The starting design was an antibody Fv that sat across a helical stretch and the neighbouring loops of a DUF5329 domain-containing protein from Vibrio. All structures and effects on binding described here came from computation, not experiment.

Target: MVKRTLFLCGLMVSQLLLLNHALASPQQEIDHLLTFVESTQCKYERNGTMHNGPEAAAHIKKKADYYADDIESAEDFIAYSATKSMLSGRHYQVHCEGKASVSSEVWLKSELDDFRSR

Starting design: VH: QVQLQQSGPRLVRPSQTLSLTCAISGDSITSRGIVWSWIRQSPSRGLEWLGRTFYSDRWRNDYAVSVKSRITVNPDTSRNQFTLQLNSVTPEDTALYYCAREQTIDNDPPGYFDYWGQGTLVTVSS VL: QSALTQPASVSGSPGQSITISCTGTSSKKIRLNLGSWYQQHPDKAPKVLLYEVSKRHSGVSSRFSGSKSGNTASLTISGLQAEDQADYHCSSFDDSRGWVFGGGTKLTVL

Predicted structure:
């Protein structure tokens, strides 16, 4: 009787932990992407100027504030805040040592996919 | 000290081209994060942004929809100046014309106009 | 027809506070978070007071403040002084049109 009750409670707690790991909100995904950008050692190119991770993350967050009414998903966040310049239309680029450049859009979509598959 | 000095004719006949020049001192026309605009002001329309030019990876232009078919803004890096050309003018183009420097916000997005030329009153009349 | 609507005129007495509104009138996405305010004295070019809604440009008195609520930006001038008598223009960036300006507000100090 006691061992079966403890076993059922353990299963319920384990299932809740698994559900929590499977259910990331858009805000959790956006927060992850901002942390990912902030911690990068790559250079973030915006309108021909190179920026470090903290500078890039701060700028992306500021753009997200401008587009807050349009952002309902992590995909919206990438599209509106971290894809291309409102000034020039030029797509942001990411330069990692020893790798070919990649657009910020591709870079962040790849990280979002990785985050979701955890 | 950034200064914008305007020059150009103040009287233009209908159907002709309005041409104005803005000479820049204390800054470079190719400065990163800086955009160069033309803005006009009239009693009936107030302040009206017309268009801009700026350098990023190449020279770029954006024009207000209302004048897009008639306007050209050209940089001249050798003289550190930029021009406005507005074709096929009518009396509705009579206005006080300003050039202005747009300071961007951390190189994107658009920001605000921190330095203005002295203004040129252009009259379009026969 | 401006995409940003301002009152044509406002007035106040020295020492009072006044507020000038700037309301978006288009279904287009006007980015009021990029909003700026300009002061224009007679026969002078406009001078920037505020950018990004509430940030004061260098040298602008703390008597000038800005805010935004919904689709309306506001400029507030506290401790009104005679030299505040001028025209005031709001501006913002529209995704499809570029820069747009309000029709302007003439402030009279009585």
């Amino acid at each position: 009787m006691v061992k079966r009750t403890l076993f059922l409670c353990g299963l319920m707690v384990s299932q809740l932990l698994l559900l929590n790991h499977a259910l990331a909100s858009p805000q959790q995904e956006i927060d992850h992407l901002l942390t990912f950008v902030e911690s990068t050692q790559c250079k973030y190119e915006r309108n021909g100027t190179m920026h470090n991770g903290p500078e890039a993350a701060a700028h992306i967050k500021k753009k997200a504030d401008y587009y807050a009414d349009d952002i309902e998903s992590a995909e919206d966040f990438i599209a509106y805040s971290a894809t291309k310049s409102m000034l020039s239309g030029r797509h942001y680029q990411v330069h990692c040592e020893g790798k070919a450049s990649v657009s910020s859009e591709v870079w962040l979509k790849s990280e979002l996919d990785d985050f979701r598959s955890r | 000290q950034v200064q914008l000095q305007q020059s150009g004719p103040r009287l233009v006949r209908p159907s002709q081209t309005l041409s104005l020049t803005c000479a820049i001192s204390g800054d470079s026309i190719t400065s990163r994060g800086i955009v160069w605009s033309w803005i006009r002001q009239s009693p009936s329309r107030g302040l009206e942004w017309l268009g801009r030019t700026f350098y990023s990876d190449r020279w770029r232009n954006d024009y207000a929809v209302s004048v897009k078919s008639r306007i050209t803004v050209n940089p001249d890096t050798s003289r550190n100046q930029f021009t406005l050309q507005l074709n096929s003018v009518t009396p509705e183009d009579t206005a006080l014309y300003y050039c202005a420097r747009e300071q961007t916000i951390d190189n994107d997005p658009p920001g605000y106009f921190d330095y203005w030329g002295q203004g040129t009153l252009v009259t379009v009349s026969s | 027809q401006s995409a940003l609507t301002q009152p044509a005129s406002v007035s106040g007495s020295p020492g009072q506070s006044i507020t000038i509104s700037c309301t978006g009138t288009s279904s287009k996405k006007i980015r009021l978070n990029l909003g700026s305010w300009y002061q224009q004295h007679p026969d002078k070019a406009p001078k920037v007071l505020l950018y990004e809604v509430s940030k004061r440009h260098s040298g602008v008195s703390s008597r000038f403040s800005g805010s935004k609520s919904g689709n309306t930006a506001s400029l507030t001038i506290s401790g009104l002084q005679a030299e505040d008598q001028a025209d005031y223009h709001c501006s913002s960036f529209d995704d499809s049109r570029g820069w747009v300006f309000g029709g302007g507000t003439k402030l009279t100090v009585l």

Numbering is sequential along each chain. Binder residues carry VH or VL, and all others belong to the target.

CDR-H3 formed the centre of the interface, where VH Asp108 made a salt bridge with Lys63 and hydrogen bonds to Ser85, Tyr92 and the backbone of Met86 and Leu87. VH Val35, VH Phe54 and VH Thr104 gathered around Leu87, while VH Pro109 and VL Leu34 rested against Tyr66 and Met86. Further salt bridges joined VL Arg31 to Asp70 and VL Glu52 to Lys62. Each design was compared with the baseline, the best design up to that point.

## Design 1: VL Asp95→Ile

Here VL Asp95→Ile was examined, and predicted binding was greatly diminished. This CDR-L3 aspartate had only grazed Tyr67, yet with isoleucine the complex could not be modelled reliably. So faint a contact did not explain the loss.

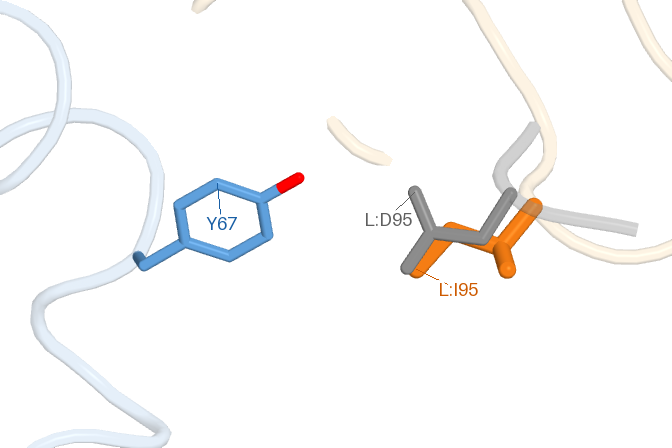
VL Asp95→Ile beside Tyr67 on the earlier pose, with the old side chain gray, the new one orange and the target residue blue. Throughout, dashed lines are the polar contacts of just the one model drawn; the text follows the consensus of the predictions, so the two can differ.

## Design 2: VL Asp95→Ser

The computed result for VL Asp95→Ser was weaker binding. Serine made no lasting target contact, the binder shifted, and the backbone hydrogen bonds from VH Asp106 to Arg46 and VH Asn107 to Asn47 disappeared. Being small and polar was apparently not enough to replace aspartate.

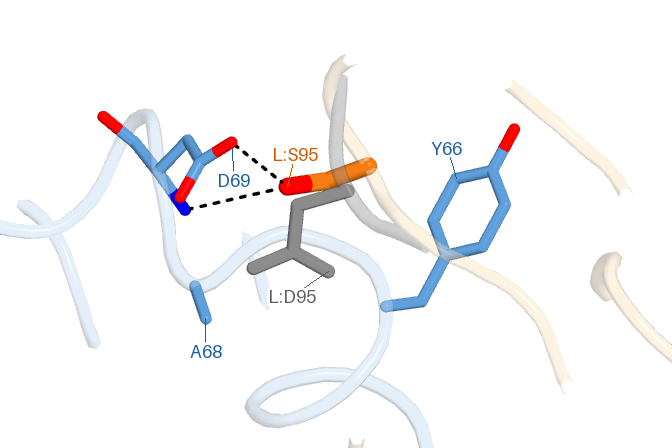
VL Asp95→Ser with target Tyr66, Ala68 and Asp69.

## Design 3: VL Leu34→Ser

With VL Leu34→Ser built in, the binder was predicted to be an essentially unchanged partner. This CDR-L1 position kept its contact with Tyr66 but no longer reached Met86. VH Pro110 and VL Arg31 also came against Tyr66, perhaps compensating. The mutation was not kept.

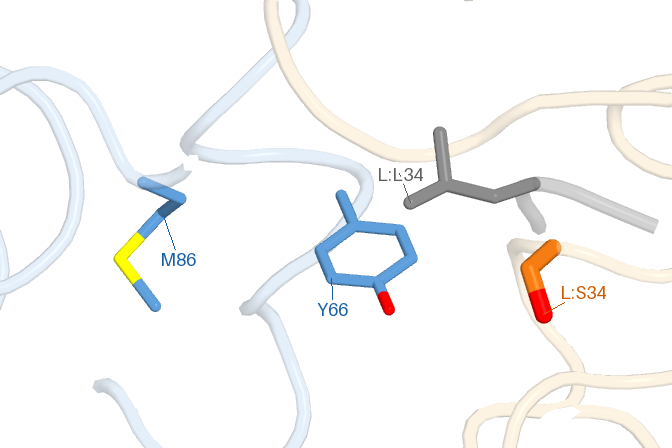
VL Leu34→Ser with target Tyr66 and Met86.

## Design 4: VH Asp57→Leu

When the binder took on VH Asp57→Leu, the result was a large loss of predicted binding. The CDR-H2 aspartate had lain against Arg90, and the leucine variant found no dependable placement. Leucine is similar in shape but uncharged, so it may have been a poor neighbour for that arginine.

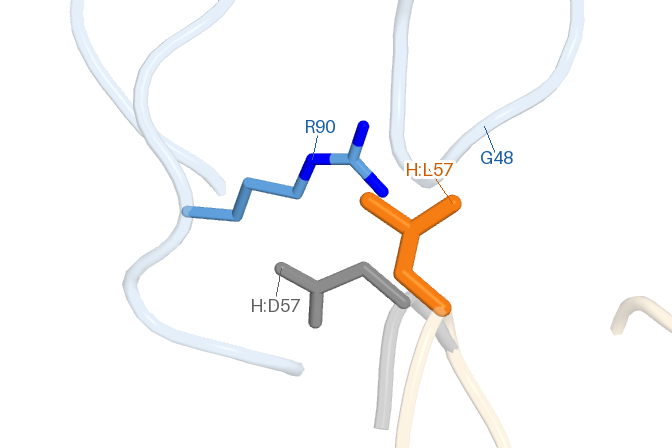
VH Asp57→Leu on the earlier pose, with target Gly48 and Arg90.

## Design 5: VL Leu34→Val

Next VL Leu34→Val was examined, and modelled binding was largely unaffected. Like serine, valine touched Tyr66 and gave up Met86, while VH Pro110 gained contact with Tyr66. Reaching Met86 from this position therefore seemed dispensable. The baseline kept leucine.

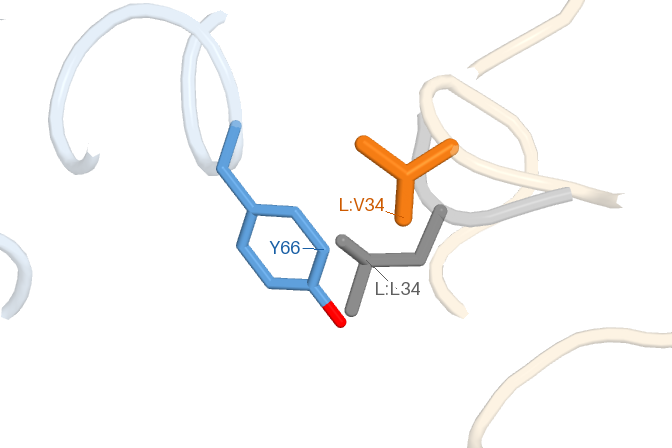
VL Leu34→Val with target Tyr66.

## Design 6: VL Lys29→Tyr

Computation for VL Lys29→Tyr gave much weaker binding. The CDR-L1 lysine had no persistent contact with the target, and the variant yielded no trustworthy complex. The contacts offered no explanation, although a bulky ring might have disturbed the loop.

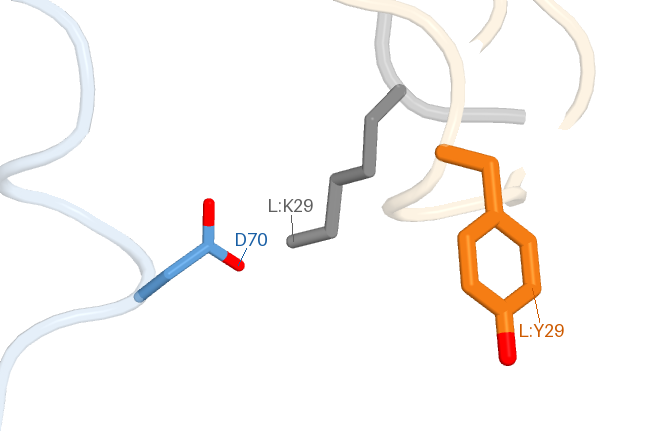
VL Lys29→Tyr with target Asp70.

## Design 7: VL Asp95→Trp

Once given VL Asp95→Trp, the binder was predicted to be a looser partner. Tryptophan lay against both Tyr66 and Tyr67, but the binder shifted and CDR-H3 lost its backbone hydrogen bonds to Arg46 and Asn47. Since isoleucine and serine also fared worse, aspartate itself probably helped set the loop's shape or position.

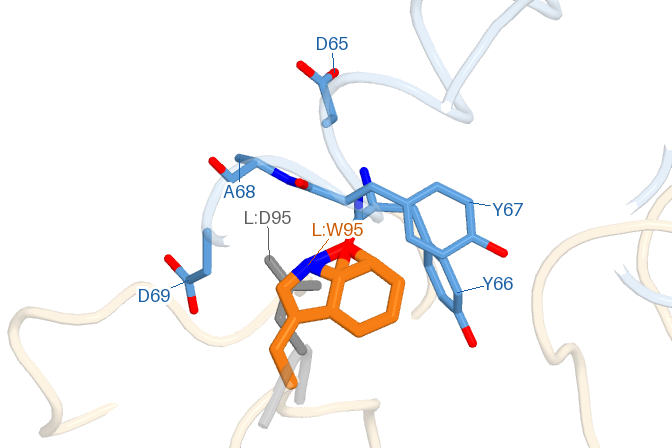
VL Asp95→Trp with target Asp65, Tyr66, Tyr67, Ala68 and Asp69.

## Design 8: VL Arg31→Lys

Taking on VL Arg31→Lys brought no appreciable change in predicted binding. Lysine preserved both the packing against Tyr67 and the salt bridge with Asp70, suggesting that either long, positive side chain could serve at this CDR-L1 position. Arginine stayed in the baseline.

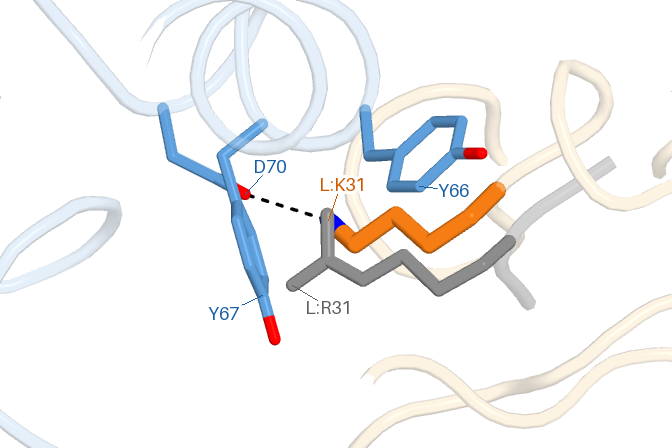
VL Arg31→Lys with target Tyr66, Tyr67 and Asp70.

## Design 9: VL Leu34→Lys

Here VL Leu34→Lys was examined, and computed binding fell sharply. Leucine had touched Tyr66 and Met86, whereas the lysine variant could not be placed with confidence. Because serine and valine were tolerated, the likely problem was putting a long, charged side chain into a largely nonpolar patch.

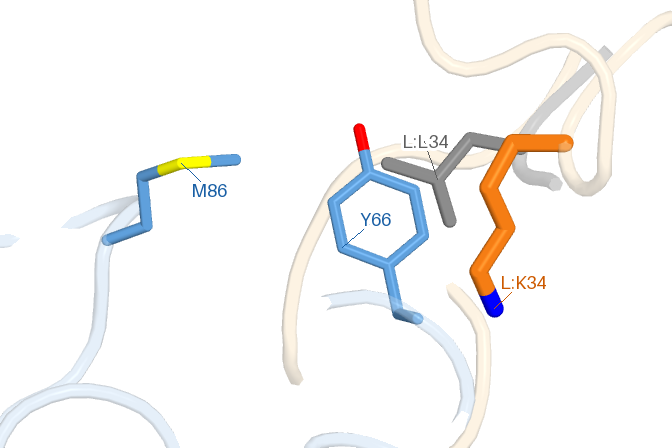
VL Leu34→Lys with target Tyr66 and Met86.

## Design 10: VH Asp57→Tyr

For VH Asp57→Tyr, the computed outcome was weaker binding. Tyrosine still touched Arg90, and it added packing against Asn47 and Gly48 and hydrogen bonds to their backbone. Taken together with the leucine result, this suggested that a negative charge near Arg90 was worth more than extra contacts.

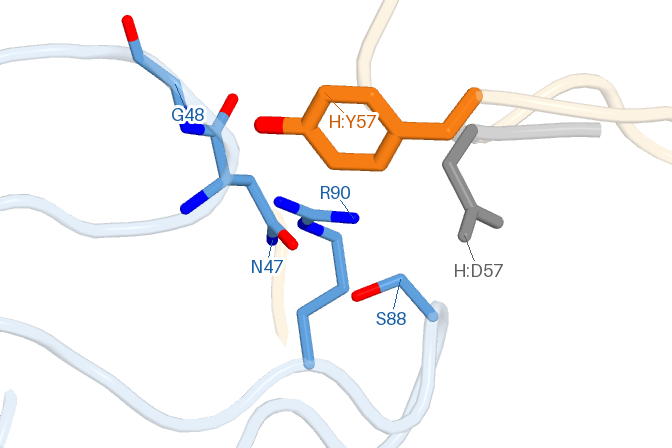
VH Asp57→Tyr with target Asn47, Gly48, Ser88 and Arg90.

## Design 11: VH Asp108→His

With VH Asp108→His engineered in, the binder was expected to be a far looser partner. Aspartate had paired with Lys63 and hydrogen-bonded to Ser85, Tyr92 and the nearby backbone, and no reliable arrangement emerged without it. Histidine, larger and lacking the negative charge, probably could not satisfy that network.

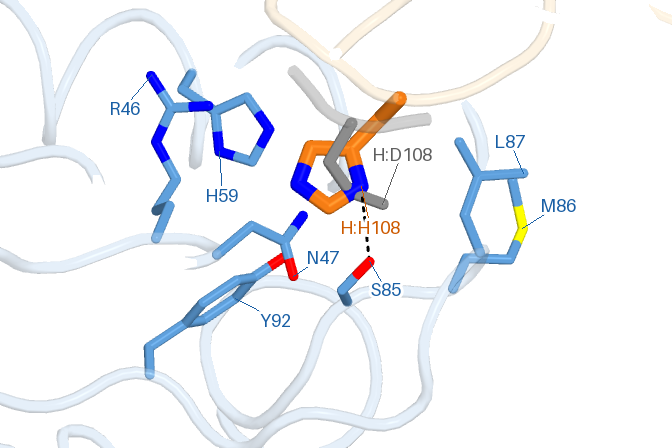
VH Asp108→His with target Arg46, Asn47, His59, Ser85, Met86, Leu87 and Tyr92.

## Design 12: VH Ser56→Ile

When the binder took on VH Ser56→Ile, predicted binding improved. The CDR-H2 serine had merely brushed Ser88 and Arg90, whereas isoleucine settled against Asn47, Leu87 and Ser88. Its branched, nonpolar side chain plausibly covered Leu87 better, outweighing losses elsewhere, including the contact between VH Thr104 and that leucine. This design became the baseline.

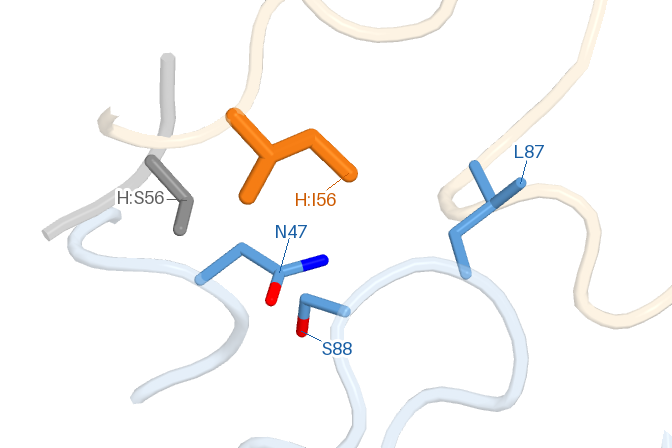
VH Ser56→Ile with target Asn47, Leu87 and Ser88.

## Design 13: VL Phe93→Trp

VL Phe93→Trp was examined on the new baseline, and modelled binding was essentially unaffected. In that baseline the CDR-L3 phenylalanine only skimmed Tyr66. The larger tryptophan reached Met86, but VH Asp108 lost its packing against the same residue, so the changes may have cancelled. Phenylalanine was retained.

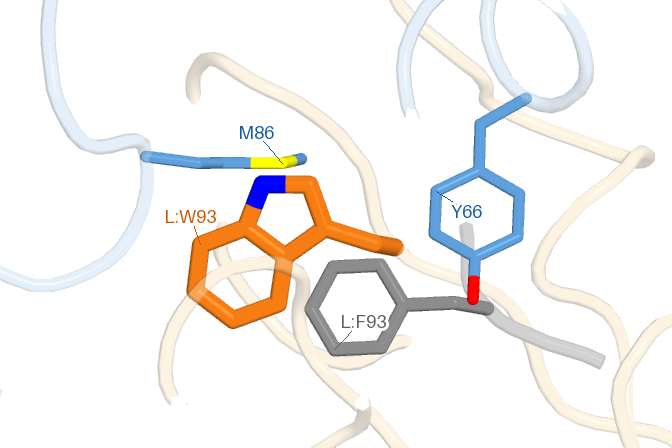
VL Phe93→Trp with target Tyr66 and Met86.

## Design 14: VH Gln103→Lys

The computed result for VH Gln103→Lys was nearly unaltered binding. Neither side chain at this CDR-H3 position engaged the target consistently. The salt bridge between VL Glu52 and Lys62 disappeared at no evident cost, and the mutation was not carried forward.

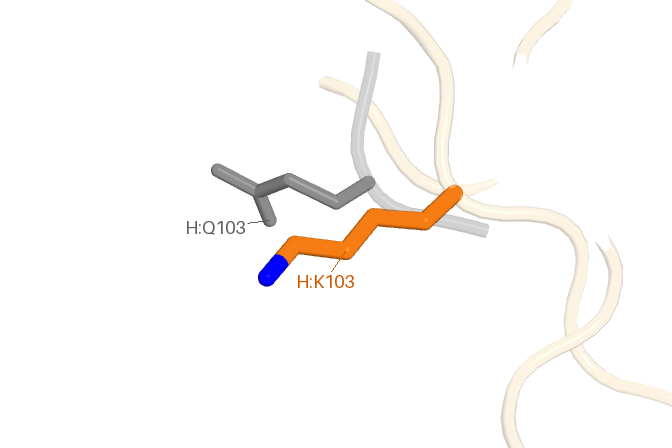
VH Gln103→Lys, with no target residue near enough to be drawn.

## Design 15: VL Lys29→Val

Carrying VL Lys29→Val, the binder was predicted to be much the same partner. Valine, like lysine, made no sustained target contact. The positive charge thus seemed unnecessary, and the earlier loss with tyrosine more likely reflected its ring, although the baselines differed. Lysine was kept.

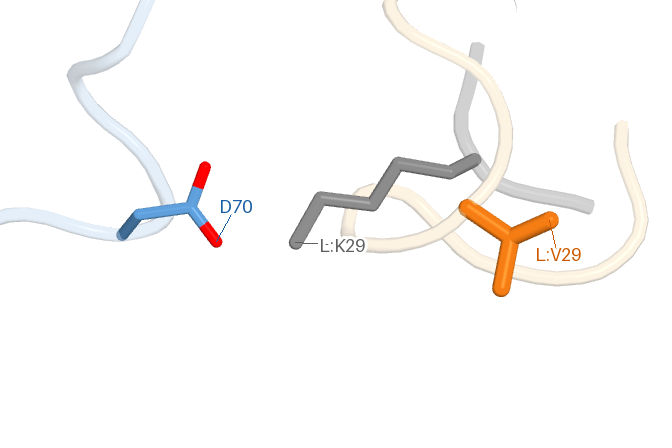
VL Lys29→Val with target Asp70.

## Design 16: VH Pro109→Met

Taking on VH Pro109→Met produced a large improvement in predicted binding. Proline had rested on Tyr66, whereas methionine lay against Lys62, Lys63 and Met86. Nearby, VH Asp106 switched its salt bridge from Arg46 to Lys62, and VH Asn107 regained the backbone hydrogen bond to Asn47 lost in Design 12. The flexible, nonpolar methionine probably suited Met86 and the hydrocarbon stems of the lysines, and removing proline may also have let CDR-H3 adjust. The mutation was kept.

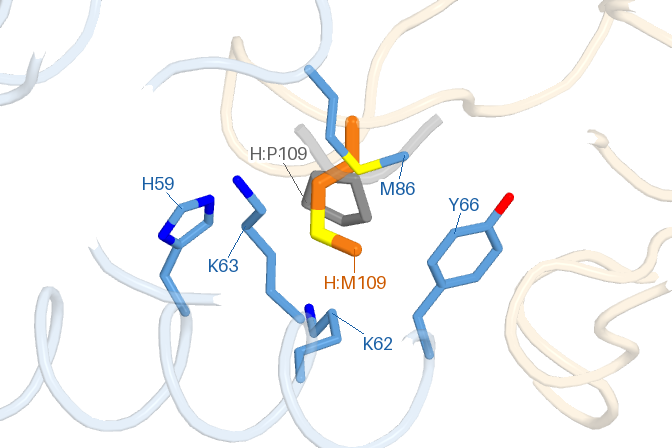
VH Pro109→Met with target His59, Lys62, Lys63, Tyr66 and Met86.

## What the target asked of a binder

The best design overall combined VH Ser56→Ile with VH Pro109→Met. Its interface was modelled with confidence, and its predicted binding was far better than that of the starting design.

Final design: VH: QVQLQQSGPRLVRPSQTLSLTCAISGDSITSRGIVWSWIRQSPSRGLEWLGRTFYIDRWRNDYAVSVKSRITVNPDTSRNQFTLQLNSVTPEDTALYYCAREQTIDNDMPGYFDYWGQGTLVTVSS VL: QSALTQPASVSGSPGQSITISCTGTSSKKIRLNLGSWYQQHPDKAPKVLLYEVSKRHSGVSSRFSGSKSGNTASLTISGLQAEDQADYHCSSFDDSRGWVFGGGTKLTVL

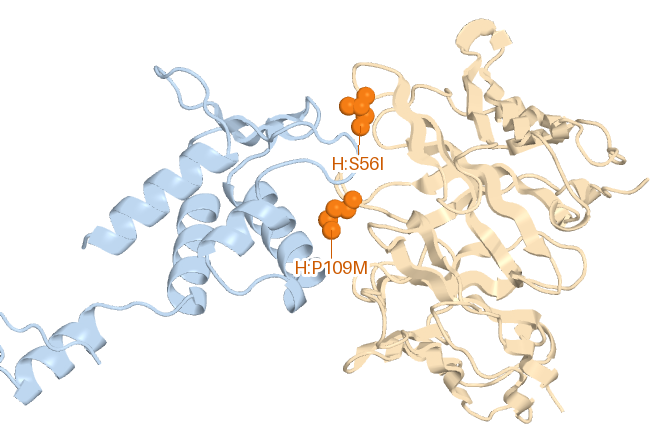
The whole final complex, with the target pale blue, the binder pale orange, and VH Ile56 and VH Met109 as orange spheres.

The predictions favored a polar anchor flanked by nonpolar packing. The anchor was VH Asp108, bonded to Lys63, Ser85 and Tyr92. Around it they favored a long, flexible hydrophobic side chain at VH 109, against Lys62, Lys63 and Met86, and a branched hydrophobic one at VH 56, against Leu87. Aspartate was preferred over every replacement tried at VH 57 and VL 95. In the final model the former made a salt bridge with Arg90, and the latter hydrogen-bonded to Tyr66 and Tyr67. Either arginine or lysine served at VL 31 opposite Asp70, and VL 34 accepted smaller uncharged residues.

The predictions argued against replacing those three aspartates, placing lysine at VL 34 or putting tyrosine at VL 29. They also showed that a larger side chain could touch more of the target and still weaken computed binding.